User: The target is a DUF6950 family protein: MRYLDWEKRLVDVIERHQNQPFLLGTLDCCQFARNCLVALSIENIPEIPNYNSLRDALSVLRELGGISGVAQYLTGKQSVSVLKAKRGDLLMIKSDDPVFNYQALAICVGNVALATGKNGPVPVNRDKWLKCWEI

The starting binder is a nanobody, numbered sequentially along its chain: EVQLVESGGGTVQPGGSLRLSCEVSGTDIDKHLVGWDRQAPGKQRELVATITFSGITDYADSVKGRFAISRDKDKNTVYLEMNNLKPEDTAVYYCDVERGGLGDPEADISWGQGTQVTVSS

This is the structural model for those sequences.
Amino acid sequence: MRYLDWEKRLVDVIERHQNQPFLLGTLDCCQFARNCLVALSIENIPEIPNYNSLRDALSVLRELGGISGVAQYLTGKQSVSVLKAKRGDLLMIKSDDPVFNYQALAICVGNVALATGKNGPVPVNRDKWLKCWEI
Amino acid sequence: EVQLVESGGGTVQPGGSLRLSCEVSGTDIDKHLVGWDRQAPGKQRELVATITFSGITDYADSVKGRFAISRDKDKNTVYLEMNNLKPEDTAVYYCDVERGGLGDPEADISWGQGTQVTVSS
Repeated sequence: MRYLDWEKRLVDVIERHQNQPFLLGTLDCCQFARNCLVALSIENIPEIPNYNSLRDALSVLRELGGISGVAQYLTGKQSVSVLKAKRGDLLMIKSDDPVFNYQALAICVGNVALATGKNGPVPVNRDKWLKCWEI
Repeated sequence: EVQLVESGGGTVQPGGSLRLSCEVSGTDIDKHLVGWDRQAPGKQRELVATITFSGITDYADSVKGRFAISRDKDKNTVYLEMNNLKPEDTAVYYCDVERGGLGDPEADISWGQGTQVTVSS
């Protein structure tokens, strides 16, 4: 269930992440996704365990069941087809890094999704969307 | 079987530079988190640097700004450029490959035999 003003809250979170440097524990793809969910949902969104290195981050992600596992952990839901995705939904998207199993999290903002990039959120086209969690 | 062969170690004066190389066989380094650890006499092994295919790097605080990790896909080789070396950098340096992506419940780290780096006047 979302706040009544969830659209404004989501825009505010996205704007706060503009031009932010990439950080492993604060502004990576999973933490960015969580920050968006916290802004738009009245539900209690669990904390992602802290990590201070790439090696620690992989260990945490494996314990949670990979990128899909993180999404289920954060939402408490099963995935649905990306064809059902709407603004504010959580997405798993295709990425180019085998270390993260070619996967990352993103937030749907309409015709595109936003994921973490080097200097803030970057758009991700629909042909890269893999799974959706309705929020 | 994954094999890692380190080279480039040696003795240098403080302020000097070295470039370590690690040739990897048996797996593609672009599929894994690759990096360097070190162990000084009487100390615990510590992470020095790691790199992913997309170029995400991570460095220990003690080496930030002085060390640079890189890779060469064509040679399946990982490098560590070490500049402004200090006596406290003296250690055996190990190349590592962490196999098992996010979908694998068991990570398995392969290590090389190590290469000695000694920084002394």

Advisor: All structures here, and all judgments of whether binding rises, falls or holds, are computed rather than measured.

User: Does F53Y/S54R give better affinity than the starting baseline?

Advisor: No, predicted affinity is poorer. In the baseline's CDR2, Phe53 rests against target Pro98 and Ser54 hydrogen-bonds to target Asp97. The candidate has no reliable modelled placement, and neither replacement can be blamed alone.

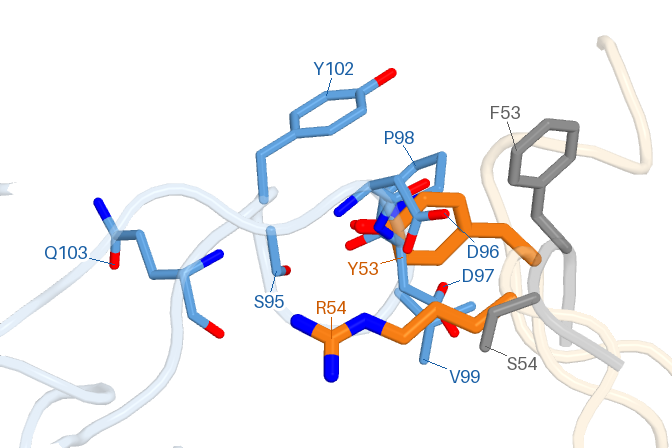
F53Y/S54R overlaid on the baseline near target Asp97 and Pro98, with old side chains gray, new ones orange and target residues blue. Throughout, dashed lines are the polar contacts of just the one model drawn; the text follows the consensus of the predictions, so the two can differ.

User: Is E98T worth synthesizing for tighter binding?

Advisor: No, it is predicted to bind worse. Glu98 in CDR3 forms salt bridges with target Arg55 and Arg62, which a short, neutral threonine cannot reproduce.

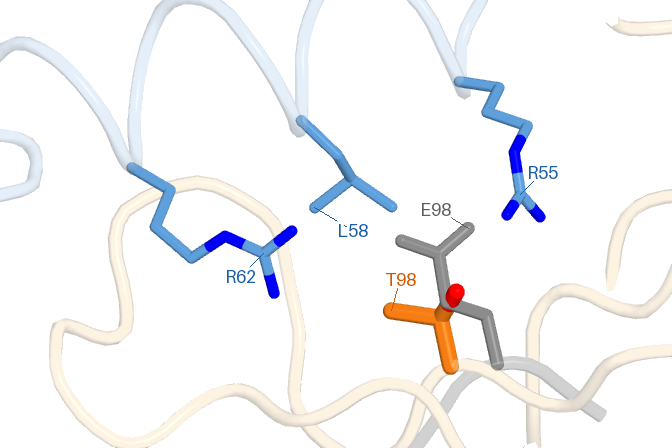
E98T beside target Arg55, Leu58 and Arg62.

User: Rank E98W against the baseline: which binds more strongly?

Advisor: The baseline, by prediction. Tryptophan can stack against arginine, but no convincing complex emerges. The two target arginines seem to need a negative charge more than a large ring.

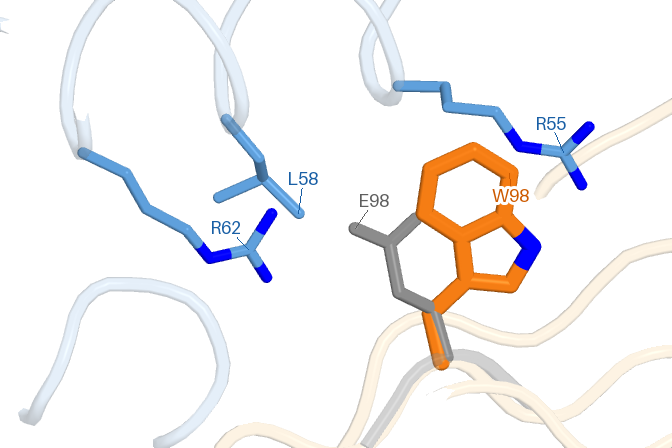
E98W overlaid on the baseline near target Arg55 and Arg62.

User: In the model, does S54I tighten or loosen the complex?

Advisor: It loosens the modelled complex. Isoleucine removes the hydroxyl that bonds to target Asp97, probably leaving a greasy branch against a charged group.

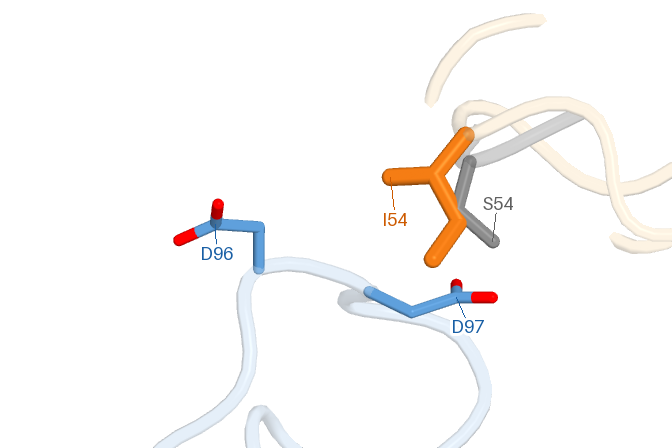
S54I beside target Asp96 and Asp97.

User: Compare L33F/T50L with the baseline: which binds more tightly?

Advisor: The baseline is predicted to. Leu33 in CDR1 nestles against target Leu54, Arg55 and Leu58, while Thr50 in CDR2 grazes that same Leu54. Enlarging both may crowd the patch, though the candidate's placement is too uncertain to tell.

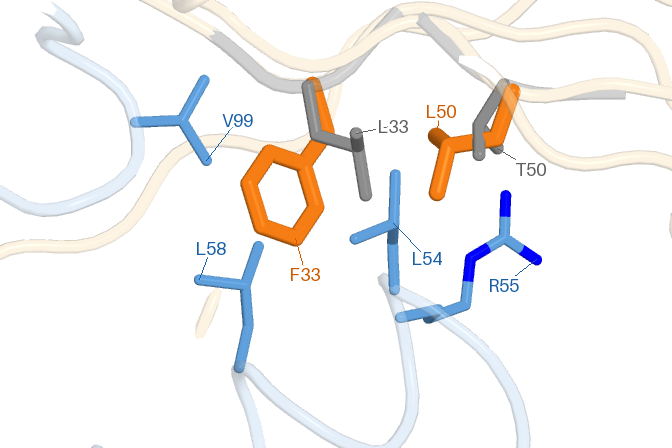
L33F/T50L overlaid on the baseline near target Leu54, Arg55 and Leu58.

User: Weaker or stronger: the binder with L33P?

Advisor: Weaker, in the prediction. Proline probably cannot reach across the target helix as leucine does, and its ring may distort the binder's backbone here.

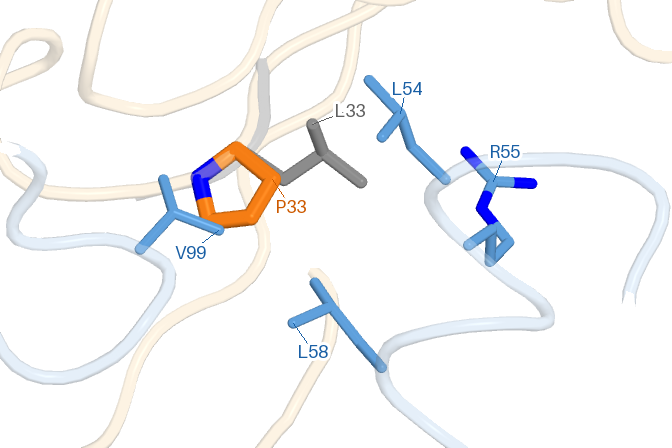
L33P overlaid on the baseline near target Leu54, Arg55 and Leu58.

User: Does G103N improve on the baseline's affinity?

Advisor: Yes, predicted affinity is better, and this becomes the baseline. Gly103 in CDR3 only brushes target Asn101; asparagine brushes target Gly65 as well, while binder Ala107 loses its packing against target Arg62. These small shifts do not clearly explain the gain.

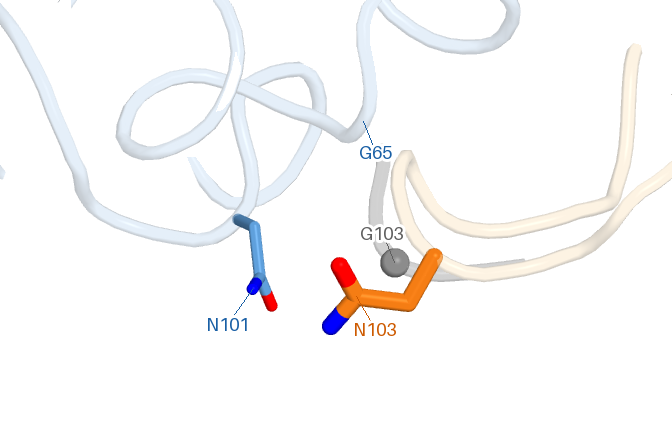
G103N beside target Gly65 and Asn101.

User: Is D58E/G100N worth making if I want tighter binding?

Advisor: No, it is expected to bind far worse. Asp58 in CDR2 hydrogen-bonds to the backbone of target Leu54, and the backbone of Gly100 in CDR3 bonds to target Arg62. A longer acid or a less flexible loop could upset these bonds, but the candidate gives no dependable structure to check.

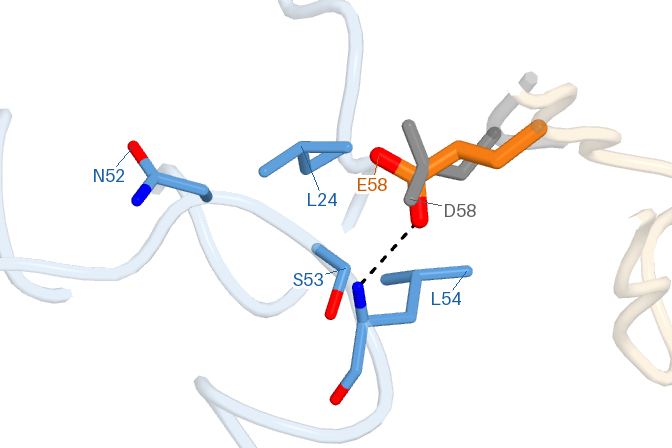
D58E beside target Leu24, Ser53 and Leu54.

User: Which ranks as the stronger binder, N103R/E106D or the baseline?

Advisor: The baseline, by a wide predicted margin. In CDR3, Asn103 lightly touches target Gly65 and Asn101, and Glu106 skims target Arg62. The candidate cannot be placed reliably, and such faint contacts do not explain so large a loss.

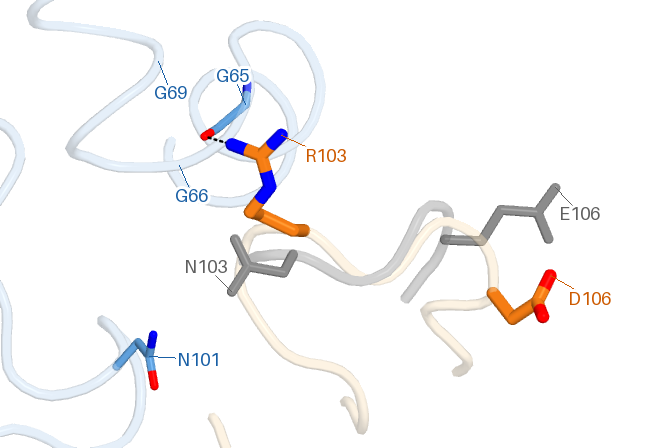
N103R/E106D near target Gly65, Gly66 and Asn101.

User: Does S54D tighten or loosen the modelled complex?

Advisor: It loosens the modelled complex greatly. Binder Ser54 bonds to target Asp97 through both backbone and side chain. Aspartate would bring a negative charge up to target Asp96 and Asp97, so repulsion is a likely cause.

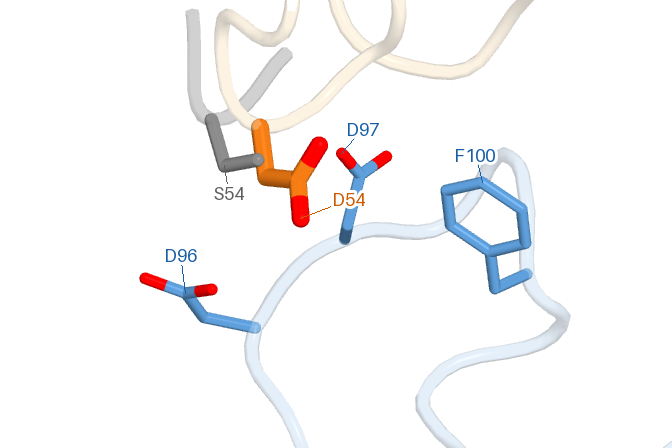
S54D overlaid on the baseline near target Asp96 and Asp97.

User: Between F53P and the baseline, which binds more tightly?

Advisor: F53P is predicted to bind far more tightly, and it joins G103N in the baseline. Binder Phe53 lies against target Pro98, whereas proline meets both Pro98 and Val99. Its compact ring may fit this nonpolar patch better and steady CDR2.

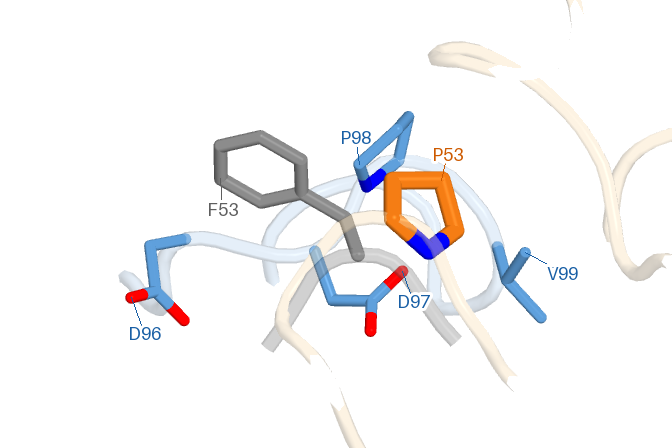
F53P beside target Pro98 and Val99.

User: Is the binder weaker or stronger with H32W/L102I?

Advisor: Stronger, by prediction, so both replacements are kept. Position 32 in CDR1 only grazes target Val99 with either side chain. In CDR3, Ile102 retains leucine's contacts with target Leu61, Gly66, Ile67 and Phe100, adds target Asn101, and forms a backbone-to-backbone hydrogen bond with target Val99. Binder Ile56 also gains packing against target Leu54. The visible changes center on Ile102, but neither replacement is tested alone.

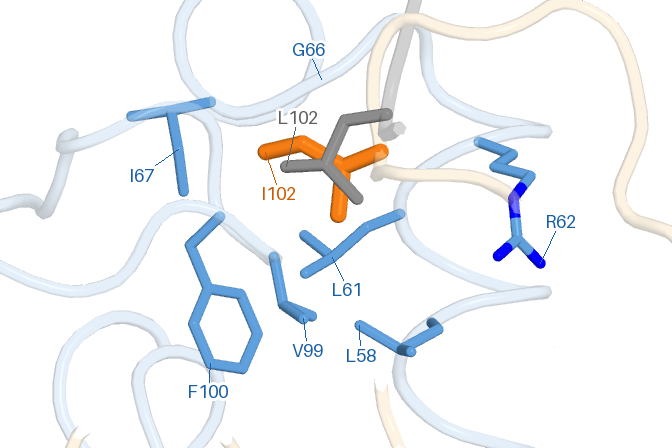
L102I among target Leu61, Ile67, Val99 and Phe100.

User: Does E98W give better affinity on this baseline?

Advisor: No, computed affinity is far poorer. It again removes the binder's salt bridges to target Arg55 and Arg62, and the improvements elsewhere apparently cannot compensate.

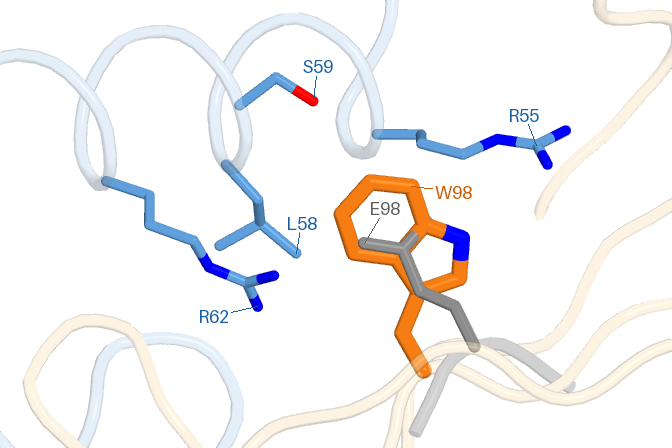
E98W beside target Arg55, Leu58 and Arg62.

User: Would K31N be worth synthesizing for tighter binding?

Advisor: Probably not; predicted binding is about unchanged, so the baseline stays. Lysine and asparagine at this CDR1 position both just skim target Pro98 and Val99, leaving little to gain or lose.

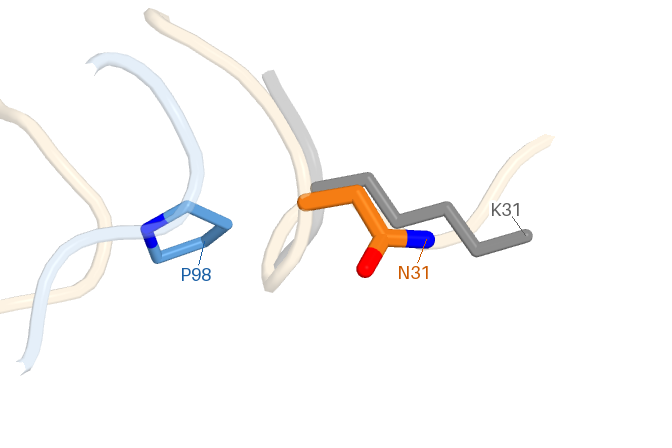
K31N near target Pro98.

User: How does D96G/I109T rank against the baseline?

Advisor: They look equivalent in the prediction, and the pair is not kept. In CDR3, Asp96 forms a salt bridge with target Arg55 and Ile109 leans on that arginine; neither new residue holds a steady contact. Binder Glu98 also loses its bridge to Arg55, and binder Ile56 its contact with target Leu54. New packing may offset this, as binder Trp111 meets target Arg55 and binder Ala107 meets target Arg62.

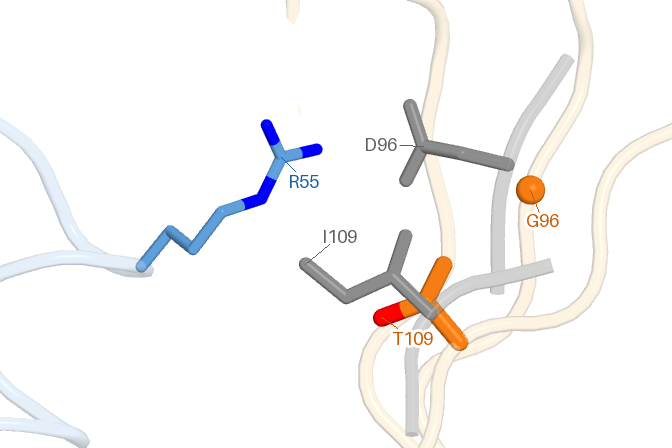
D96G/I109T beside target Arg55.

User: In the model, is the complex tighter or looser with S54A/G101R?

Advisor: The modelled complex is looser. Binder Ala54 still touches target Asp97 but loses both of serine's hydrogen bonds and its contact with target Asp96. Arg101 in CDR3 keeps glycine's backbone bond to target Arg62, bonds to the backbone of target Pro98, and lies against Pro98 and Val99. Binder Ile56 loses its packing with target Leu54. The losses plausibly outweigh the additions, though the two replacements are not separated.

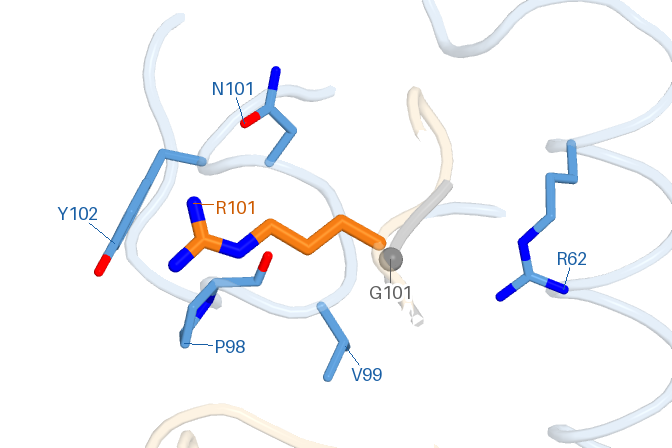
G101R beside target Arg62, Pro98 and Val99.

User: Compare D58E alone with the baseline: which binds more tightly?

Advisor: The baseline, as predicted. Binder Glu58 keeps the bond to the backbone of target Leu54, but trades contact with target Leu24 for Ser53, and binder framework residue Leu47 loses its packing against target Arg55. Since the charge is the same, the extra length probably disturbs the fit.

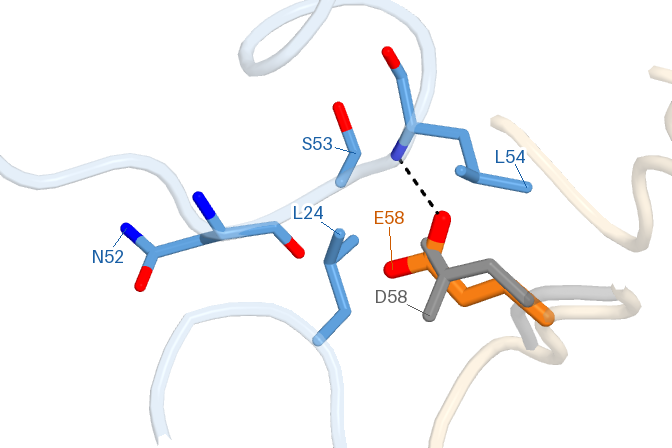
D58E beside target Leu24, Ser53 and Leu54.

User: Which design is best overall?

Advisor: The one carrying H32W/F53P/L102I/G103N, predicted to bind far better than the start, with a confidently modelled interface: EVQLVESGGGTVQPGGSLRLSCEVSGTDIDKWLVGWDRQAPGKQRELVATITPSGITDYADSVKGRFAISRDKDKNTVYLEMNNLKPEDTAVYYCDVERGGINDPEADISWGQGTQVTVSS

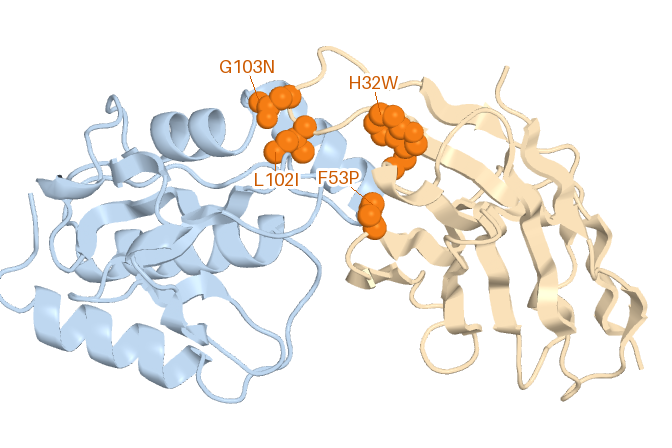
The whole final complex, with the target pale blue, the binder pale orange and the side chains that differ from the start as orange spheres.

User: What does this target want from a binder?

Advisor: The predictions favor acidic side chains facing target Arg55 and Arg62, above all binder Glu98, which bridges both. Binder Asp37 and Asp96 also pair with Arg55, although Asp96 appears dispensable when replaced together with Ile109. The backbones of binder Gly100 and Gly101 help hold Arg62.

Around these charges, they favor medium-sized nonpolar side chains: binder Leu33 against the target helix, Ile56 against target Phe22, Leu24 and Leu54, and Ile102 among target Leu61, Ile67 and Phe100. CDR2 does best with proline at 53 against target Pro98 and Val99, the small hydroxyls of Thr52 and Ser54 bonding to target Asp97, and the short acid Asp58 at the backbone of target Leu54. At the edge, binder Asn103 hydrogen-bonds to target Asn101 in the final model.

On the binder, the predictions argue against removing the charge at 98, putting an acid or a bulky side chain at 54, lengthening the acid at 58, or placing proline at 33.